# Designing an antibody against ribonuclease VapC

The surface this antibody covers on ribonuclease VapC from Spirochaetales is built from helices, strands and loops. It mixes exposed hydrophobic side chains with acidic residues and several arginines.

Target sequence: MEYLCDTNVVGELMRREPDPRLLQWFRTMDRVFISVITVEETLFGLRRKGLVHKEAWFRRFLLGAAEVVPVDGETAAWAGERRGEHAAAGMTRTQADALIAACAWRRGLVVATRNVRDFEGYGLPVFNPFDQR

Starting antibody variable domains: VH: EVQLQESGPSLVKPSQTLSLTCSVTGDSVTNYSWSWIRKFPGNKLEYMGYISYFGIPLYHPSLKSRISITRDTSKNQYYLQLNSVTTEDTATYYCASRSRPVWGAGTTVTVSS VL: DIVLTQSPATLSVTPGDSVSLSCRASQSIYKNLHWYQQKSHESPRLLIKYASERASGIPSRFSGSGSGTDFTLSINSVETEDFGMYFCQQNYGRIWTFGGGTKLEIK

Modelled complex:
């Protein structure tokens, strides 16, 4: 099983003392995936707060532990279609979450997230690494 | 700038263990995932396996029973061990990072009596 | 294993010719296909990453295209330093695989 981590899972990994259940799970992985959207969101947040050491950690994470999933035309189209369908059914999804879900769909990955409900309804497997036992 | 250099014996006898070292300079061995790749006579390339960012190895299934990839952070090196070699293991062996990637120069190992 | 099949095995050309090399994957690998050049007694040199992105320092006469299962490396106006072996490589799987290679040689 291979996993695509959402932006909040990546943010937790960068904390001074990350949740030990997340760390235990993460250390069993030989690699994880992240969306190019998560790359943008993470670097935006780190630069806005001037977090130089966390930025250095994140860039090493991109070189070693993570593989980045891009958004091509097919990925973008799927995200738009699903987000539009959810909106028509009364569920507002953010563009970022829809694109992250689309990256997971594109590569056949499990979405790893604390917020399982944010990724329900895409027809994708979803896993919460904070609740595993 | 990351640089890689393979070292080890150029000749190994059948049934022995082939042991190779990759020396990493320009960055820490803990910052990347690291591969071993070999090129046989006749120019066929085989990916042997890697050691991940967290030190977890993954091996090609055909080699899994006799391969070991490890690292030593204090020496800034990672290693290949290949047990029970035969003449079929004669190849040029490369170390490489999994990202970018950066390749070593390669070292030719002959397995012969 | 994801099998990469390169064709032709050998291309014999005159400097100044334009050529195309083919790589086909046994399953979709999206854009996770990379091209290397390897000359005698040298390590592999990355030319194209992710199907179409030239690596740093690679001349513009090299270009790549394709996605899914069919990929092409193009060399416009072959130069004498371009002769050697060319390999495709996939990193869609955790275990990389390589094509059997195309030898580019002088006619």
């Amino acid at each position: 099983m291979e996993y695509l981590c959402d932006t909040n899972v990546v943010g937790e990994l960068m904390r001074r003392e990350p949740d030990p259940r997340l760390l235990q799970w993460f250390r069993t992985m030989d690699r994880v995936f992240i969306s190019v959207i998560t790359v943008e969101e993470t670097l935006f947040g780190l630069r806005r707060k001037g977090l130089v050491h966390k930025e250095a950690w994140f860039r090493r994470f991109l070189l070693g532990a993570a593989e980045v999933v891009p958004v091509d035309g097919e990925t973008a189209a799927w995200a738009g279609e699903r987000r539009g369908e959810h909106a028509a059914a009364g569920m507002t999804r953010t563009q970022a979450d829809a694109l992250i879900a689309a990256c997971a769909w594109r590569r056949g990955l499990v979405v790893a997230t604390r917020n399982v409900r944010d990724f329900e309804g895409y027809g994708l497997p979803v896993f919460n690494p904070f609740d595993q036992r | 700038e990351v640089q890689l250099q393979e070292s080890g014996p150029s000749l190994v006898k059948p049934s022995q263990t082939l042991s190779l070292t990759c020396s990493v300079t320009g960055d820490s061995v803990t910052n990347y995932s690291w591969s071993w790749i070999r090129k046989f006579p006749g120019n066929k390339l085989e990916y042997m396996g890697y050691i991940s960012y967290f030190g977890i190895p993954l091996y090609h299934p055909s080699l899994k029973s006799r391969i070991s990839i490890t690292r030593d952070t204090s020496k800034n090196q990672y290693y290949l061990q290949l047990n029970s070699v035969t003449t079929e293991d004669t190849a040029t062996y490369y170390c490489a990072s999994r990202s970018r990637p950066v390749w070593g120069a390669g070292t030719t190992v002959t397995v012969s009596s | 294993d994801i099998v990469l099949t390169q064709s032709p095995a050998t291309l014999s050309v005159t400097p100044g010719d334009s050529v195309s090399l083919s790589c086909r994957a046994s399953q979709s690998i999206y854009k996770n296909l990379h091209w290397y050049q390897q000359k005698s007694h040298e390590s592999p040199r990355l030319l194209i990453k992710y199907a179409s992105e030239r690596a740093s320092g690679i001349p513009s006469r090299f270009s790549g295209s394709g996605s899914g299962t069919d990929f092409t490396l193009s060399i416009n106006s072959v130069e004498t330093e371009d002769f050697g072996m060319y390999f495709c490589q996939q990193n869609y799987g955790r275990i990389w695989t390589f094509g059997g290679g195309t030898k580019l040689e002088i006619k």

Every structure and binding outcome described here comes from computational prediction rather than measurement. Residues are numbered sequentially along each chain, without an antibody numbering scheme. Each round mutates the best design so far and is compared with it.

## The hydrophobic patch and the charged edges

What happens on mutating heavy-chain phenylalanine 54 to isoleucine and leucine 58 to tyrosine? The pair is predicted to impair binding and is dropped. Originally, heavy-chain Phe54 rests against target Phe26, and heavy-chain Leu58 grazes target Asp30. The variant cannot be placed reliably, so contacts do not reveal which mutation is responsible.

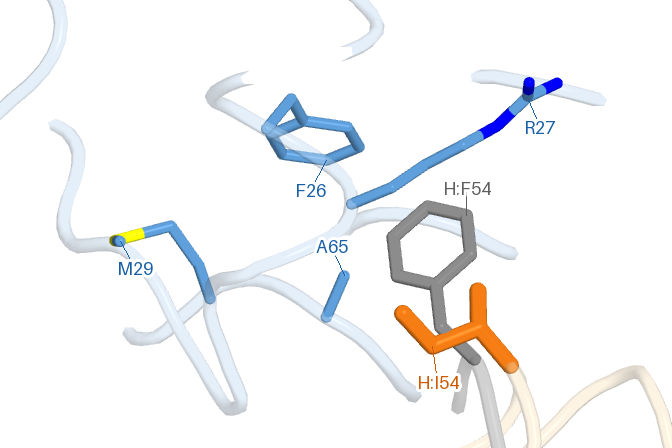
Heavy-chain phenylalanine 54 to isoleucine, overlaid on the earlier pose near target Phe26, Arg27 and Ala65, with the old side chain gray, the new one orange and the target blue. In every panel, a dashed line is a polar contact in that particular model; the text follows the consensus of the predictions, so the two can differ.

How about light-chain lysine 31 to glutamine with arginine 94 to lysine? Predicted affinity increases, and both mutations are carried forward. Light-chain Lys31 has no steady partner, whereas glutamine packs against and hydrogen-bonds to target Arg106 and Arg107. A neutral amide plausibly suits these arginines better than another positive charge.

Light-chain Lys94 gives up the arginine's salt bridge to target Asp30. Elsewhere, heavy-chain Arg100 gains a hydrogen bond to the backbone of target Leu62. Neither mutation can take the credit alone.

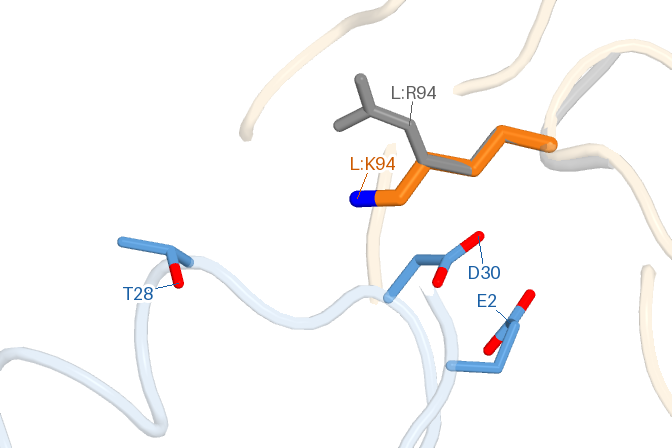
Light-chain arginine 94 to lysine near target Glu2, Thr28 and Asp30, with the old binder overlaid on the new pose.

What follows from heavy-chain serine 33 to phenylalanine and light-chain tyrosine 30 to serine? A large predicted loss follows, and neither is kept. Heavy-chain Ser33 hydrogen-bonds to the backbone of target Asp30, while light-chain Tyr30 lies against target Arg107 and Gly108. The new arrangement is uncertain, but phenylalanine lacks the bonding hydroxyl and serine lacks the packing ring.

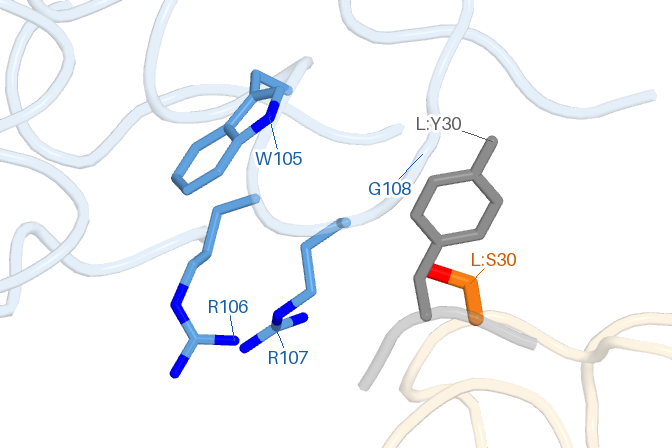
Light-chain tyrosine 30 to serine beside target Arg106, Arg107 and Gly108.

## Backbone contacts and the surroundings of target Arg107

How does the design respond to heavy-chain arginine 100 to tyrosine and light-chain asparagine 32 to tyrosine? The combination is predicted to be strongly deleterious and is set aside. Both original residues hydrogen-bond to the target backbone, heavy-chain Arg100 at Leu62 and Leu63, and light-chain Asn32 at Arg107. Rigid rings may be unable to reproduce that geometry, though there is no dependable pose to check.

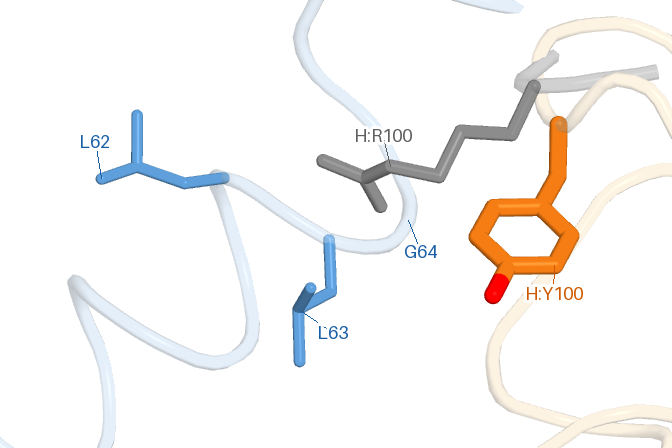
Heavy-chain arginine 100 to tyrosine, overlaid on the earlier pose beside target Leu62, Leu63 and Gly64.

What comes of heavy-chain arginine 98 to histidine with light-chain tyrosine 50 to leucine? Predicted affinity decreases sharply, so the pair is discarded. Heavy-chain Arg98 forms a salt bridge with target Asp30, despite the nearby positive charge of target Arg31. Light-chain Tyr50 hydrogen-bonds to target Glu67 and leans on target Arg107. The variant's placement is unresolved, but both acidic partners probably lose support.

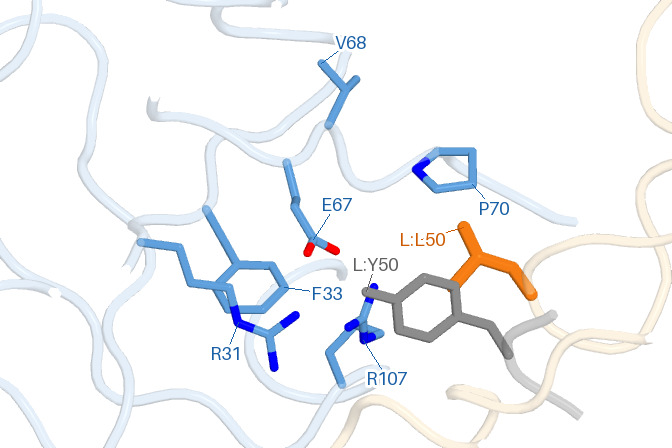
Light-chain tyrosine 50 to leucine among target Phe33, Glu67 and Arg107.

And light-chain asparagine 32 to tryptophan with tyrosine 50 to asparagine? The predicted effect is strongly negative, and the best design so far stands. No trustworthy complex emerges. Tryptophan may crowd the spot where light-chain Asn32 meets the backbone of target Arg107, while a short asparagine may not reach target Glu67 as the tyrosine does.

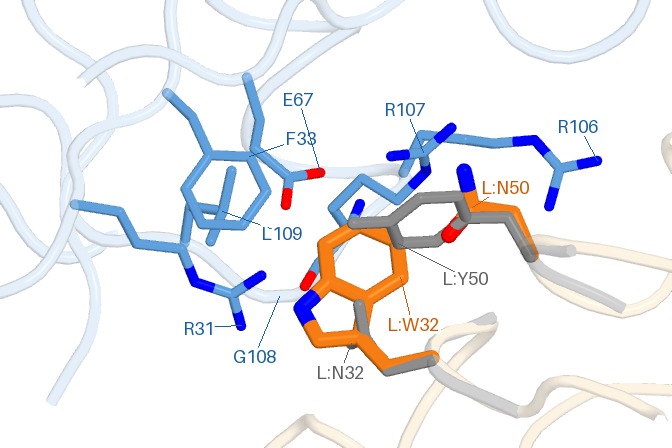
Light-chain asparagine 32 to tryptophan and tyrosine 50 to asparagine, overlaid on the earlier pose near target Phe33, Glu67 and Arg107.

## Around the rim

What is the effect of heavy-chain asparagine 31 to serine and phenylalanine 54 to histidine? The pair is predicted to be neutral and is not adopted. Serine hydrogen-bonds to target Arg60, which the asparagine only brushes. Histidine keeps the packing against target Phe26 and Arg27 and adds a hydrogen bond to the Phe26 backbone. These new bonds may merely repay the cost of taking polar groups out of water.

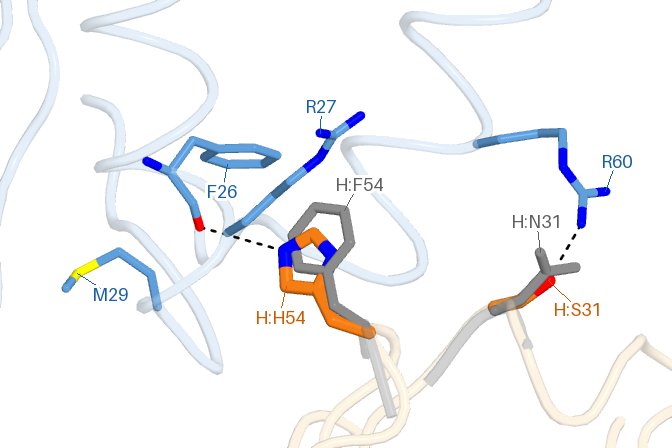
Heavy-chain phenylalanine 54 to histidine and asparagine 31 to serine, with target Phe26, Arg27 and Arg60.

How do heavy-chain arginine 98 to lysine and light-chain tyrosine 30 to tryptophan fare? They bring a predicted loss and are left behind. Lysine retains the salt bridge to target Asp30, and tryptophan still covers target Arg107 and Gly108. Light-chain Gln31 stops packing against target Arg107, but otherwise the contacts explain little.

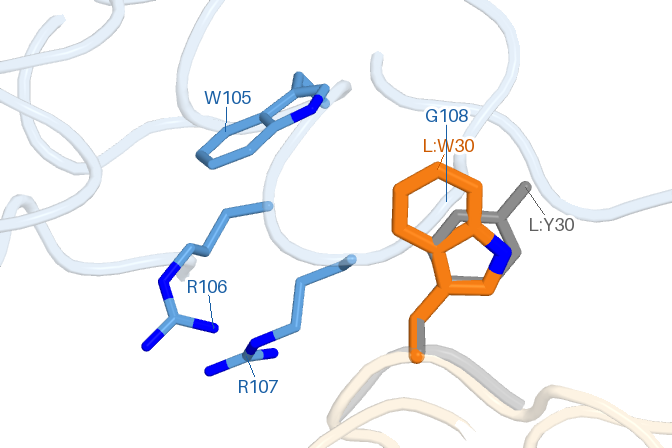
Light-chain tyrosine 30 to tryptophan beside target Arg106, Arg107 and Gly108.

What about light-chain tyrosine 92 to aspartate and lysine 94 to valine? These are predicted to impair binding severely, and neither is retained. Light-chain Tyr92 only skims target Glu2, Arg107 and Gly108, as light-chain Lys94 does target Glu2, Thr28 and Asp30. Such faint contacts do not explain the result, and the variant's pose is uncertain. Making this loop more negative near the target's acidic residues is one possible cause.

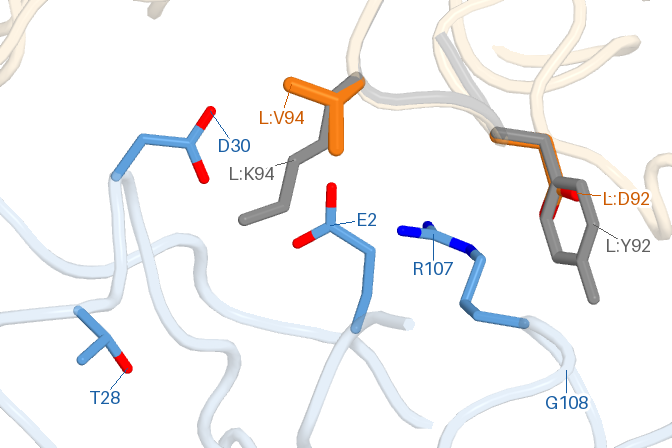
Light-chain lysine 94 to valine and tyrosine 92 to aspartate, overlaid on the earlier pose near target Glu2, Asp30 and Arg107.

## The aromatic contacts

Where do heavy-chain tyrosine 53 to methionine and light-chain tyrosine 30 to aspartate lead? Predicted affinity decreases greatly, and the pair is rejected. The heavy-chain ring sits against target Ala65, and the light-chain ring against target Arg107 and Gly108. Without a reliable model of the variant, lost ring packing is only a plausible explanation, but an acid near the target's arginines does not rescue this pair.

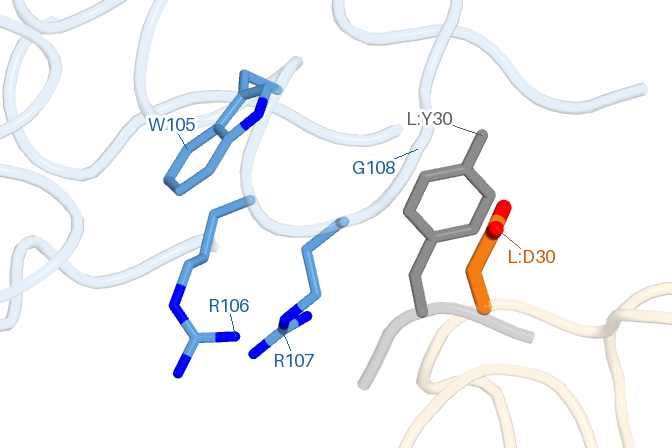
Light-chain tyrosine 30 to aspartate near target Arg106, Arg107 and Gly108.

What results from heavy-chain arginine 100 to phenylalanine and light-chain tyrosine 50 to glutamine? The predicted effect is negative, so both are dropped. Phenylalanine loses the hydrogen bonds to the backbone of target Leu62 and Leu63. Glutamine hydrogen-bonds to target Arg107 instead of Glu67, and light-chain Glu53 loses its salt bridge to that arginine. New hydrogen bonds from heavy-chain Ser99 and light-chain Asn32 apparently do not compensate.

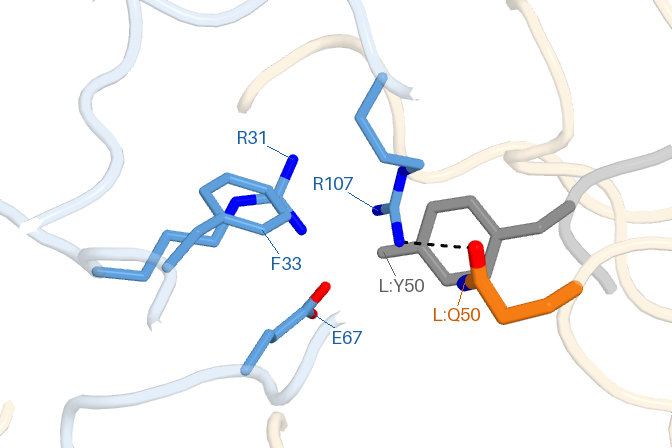
Light-chain tyrosine 50 to glutamine among target Arg31, Phe33, Glu67 and Arg107.

How does light-chain tyrosine 30 to tryptophan behave alongside tyrosine 50 to arginine? The outcome is a large predicted loss, leaving the best design so far unchanged. Both tyrosines press against target Arg107, and the variant has no clear docking position. Although arginine could pair with target Glu67, it may also repel target Arg107.

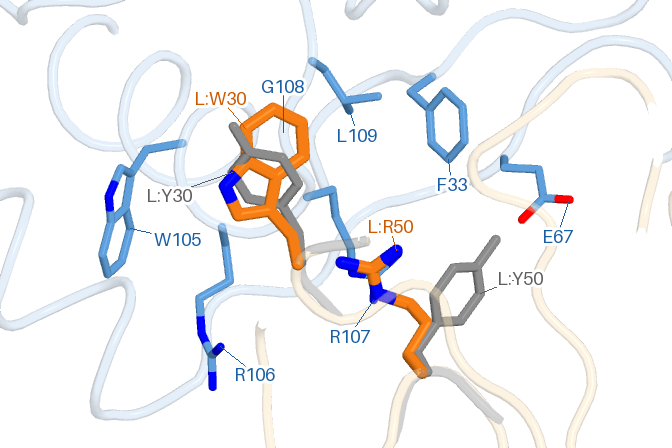
Light-chain tyrosine 50 to arginine and tyrosine 30 to tryptophan, overlaid on the earlier pose near target Glu67, Arg107 and Gly108.

What happens with heavy-chain tyrosine 53 to phenylalanine and serine 99 to threonine? The pair is predicted to be strongly beneficial and joins the best design so far. Where the tyrosine packs only against target Ala65, phenylalanine also reaches target Phe26 and Asp30. Threonine replaces the serine's glancing contacts with packing against target Arg31 and a hydrogen bond to the backbone of target Gly64.

Heavy-chain Asn31 also gains a hydrogen bond to target Arg60, and light-chain Lys94 a salt bridge to target Glu2, while light-chain Gln31 loses packing against target Arg107. Removing a hydroxyl may let the ring settle into a nonpolar patch, and adding a methyl may fill a gap, but their contributions cannot be separated.

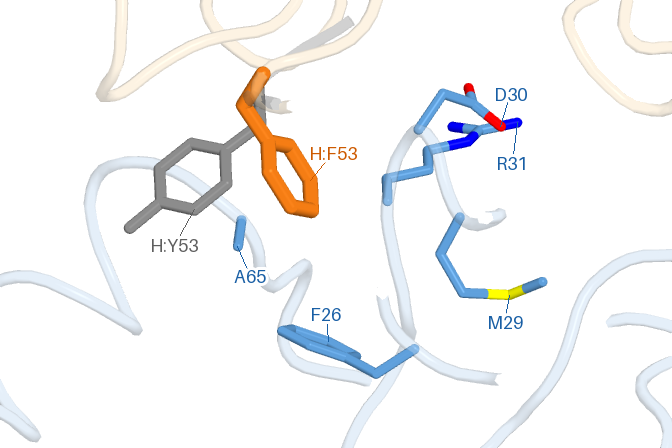
Heavy-chain tyrosine 53 to phenylalanine among target Phe26, Met29, Asp30 and Ala65.

## Around the target's Asp30 loop

What do heavy-chain asparagine 31 to threonine and serine 52 to tryptophan do? They are predicted to impair binding greatly and are not kept. The asparagine hydrogen-bonds to target Arg60, and the small serine fits against target Asp30. Tryptophan may be too large for that space, although the variant cannot be positioned with confidence.

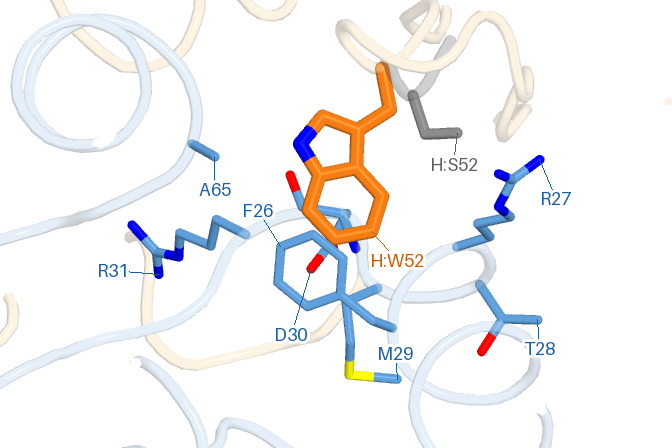
Heavy-chain serine 52 to tryptophan near target Phe26, Met29 and Asp30.

And heavy-chain phenylalanine 53 to leucine with arginine 98 to leucine? The predicted effect is strongly negative, and both are discarded. The mutations remove the ring lying against target Phe26, Asp30 and Ala65, along with the charge that pairs with Asp30. Either could matter, and no credible pose distinguishes them.

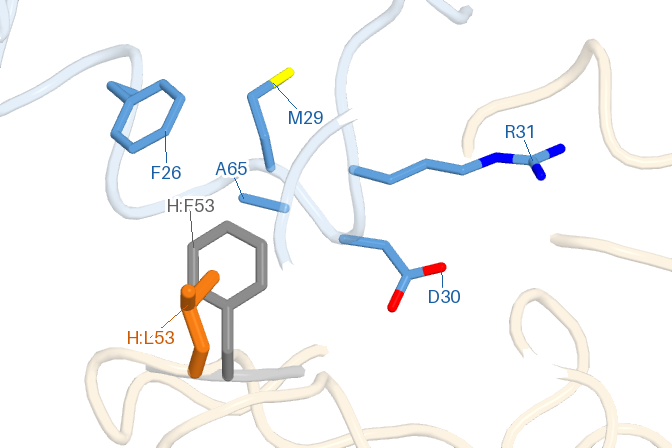
Heavy-chain phenylalanine 53 to leucine beside target Phe26, Asp30 and Ala65.

What follows from heavy-chain threonine 99 to arginine and light-chain glutamine 31 to lysine? Predicted affinity decreases steeply, so neither is adopted. The arginine makes richer contacts than threonine, including a salt bridge to target Glu67 and hydrogen bonds to the backbone of target Leu63, Gly64 and Ala66. However, the lysine loses the glutamine's hydrogen bond to target Arg107 and puts positive charge beside target Arg106. Light-chain Lys94 also loses its salt bridges to target Glu2 and Asp30. These costs may outweigh the local additions.

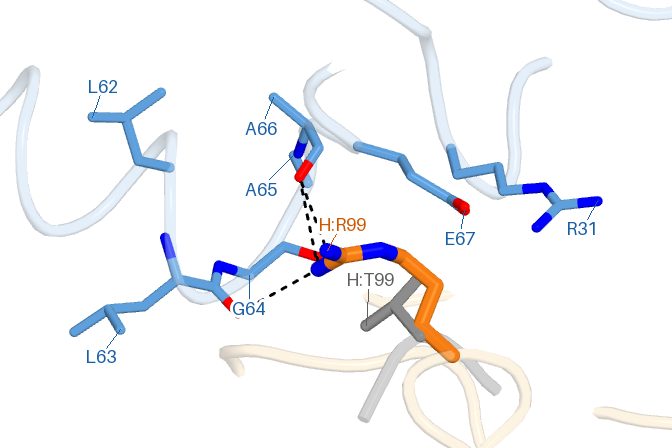
Heavy-chain threonine 99 to arginine among target Arg31, Leu63, Gly64, Ala66 and Glu67.

How does the design respond to heavy-chain phenylalanine 54 to alanine and light-chain asparagine 91 to serine? The pair is predicted to improve binding, and both are kept. Alanine still touches target Arg27 but gives up Phe26. Light-chain residue 91 keeps the hydrogen bond from its own backbone to target Arg31 but no longer packs against it, and light-chain Gln31 loses its hydrogen bond to target Arg107. These contacts do not explain the gain; smaller side chains may let their neighbours settle better.

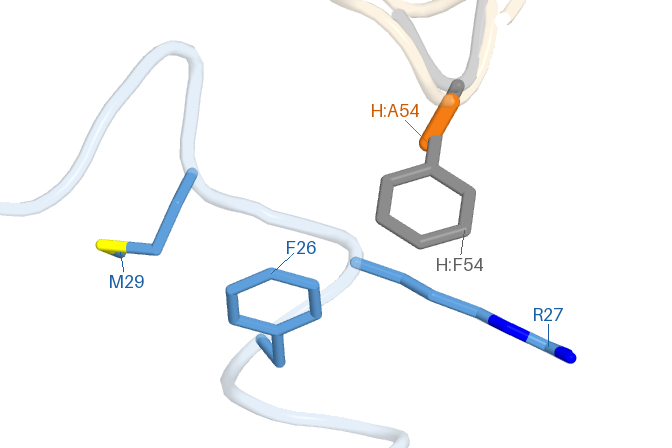
Heavy-chain phenylalanine 54 to alanine beside target Phe26, Arg27 and Met29.

## The whole interface

The best design overall shows a large predicted gain over the start. It carries heavy-chain Phe53, Ala54 and Thr99, with light-chain Gln31, Ser91 and Lys94, and its interface is modelled with confidence.

Final sequences: VH: EVQLQESGPSLVKPSQTLSLTCSVTGDSVTNYSWSWIRKFPGNKLEYMGYISFAGIPLYHPSLKSRISITRDTSKNQYYLQLNSVTTEDTATYYCASRTRPVWGAGTTVTVSS VL: DIVLTQSPATLSVTPGDSVSLSCRASQSIYQNLHWYQQKSHESPRLLIKYASERASGIPSRFSGSGSGTDFTLSINSVETEDFGMYFCQQSYGKIWTFGGGTKLEIK

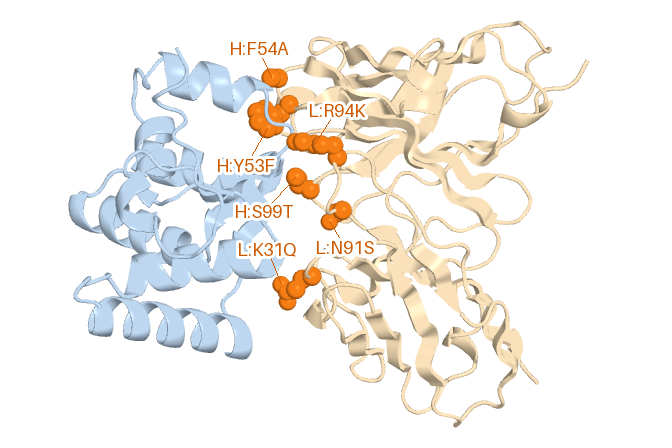
The final complex, with the target pale blue, the binder pale orange and the side chains that differ from the start as orange spheres.

What does this target want from a binder? Because the mutations come in pairs, preferences at single positions remain inferences.

Around target Asp30, the predictions favor small heavy-chain serines at 33 and 52 and a salt bridge from heavy-chain Arg98. Heavy-chain Phe53 supplies a nonpolar ring for target Phe26, Met29 and Ala65. Heavy-chain position 54 needs no ring, although the variant with isoleucine there shows a predicted loss. Heavy-chain Thr99 and Arg100 provide hydrogen bonds to the target backbone between Leu62 and Ala66.

Around target Arg106 and Arg107, the predictions favor light-chain tyrosines at 30 and 50, neutral amides at 31 and 32, and the salt bridge from light-chain Glu53. Light-chain Tyr50 also reaches target Glu67, while light-chain Lys94 pairs with target Glu2 and Asp30.

The predictions argue against bulky rings at heavy-chain 33 or 52 or light-chain 32, positive charge at light-chain 31 or 50, and replacing heavy-chain Arg98 or Arg100 or light-chain Tyr30 or Tyr50. They favor adjustments of fit that preserve the surrounding polar network.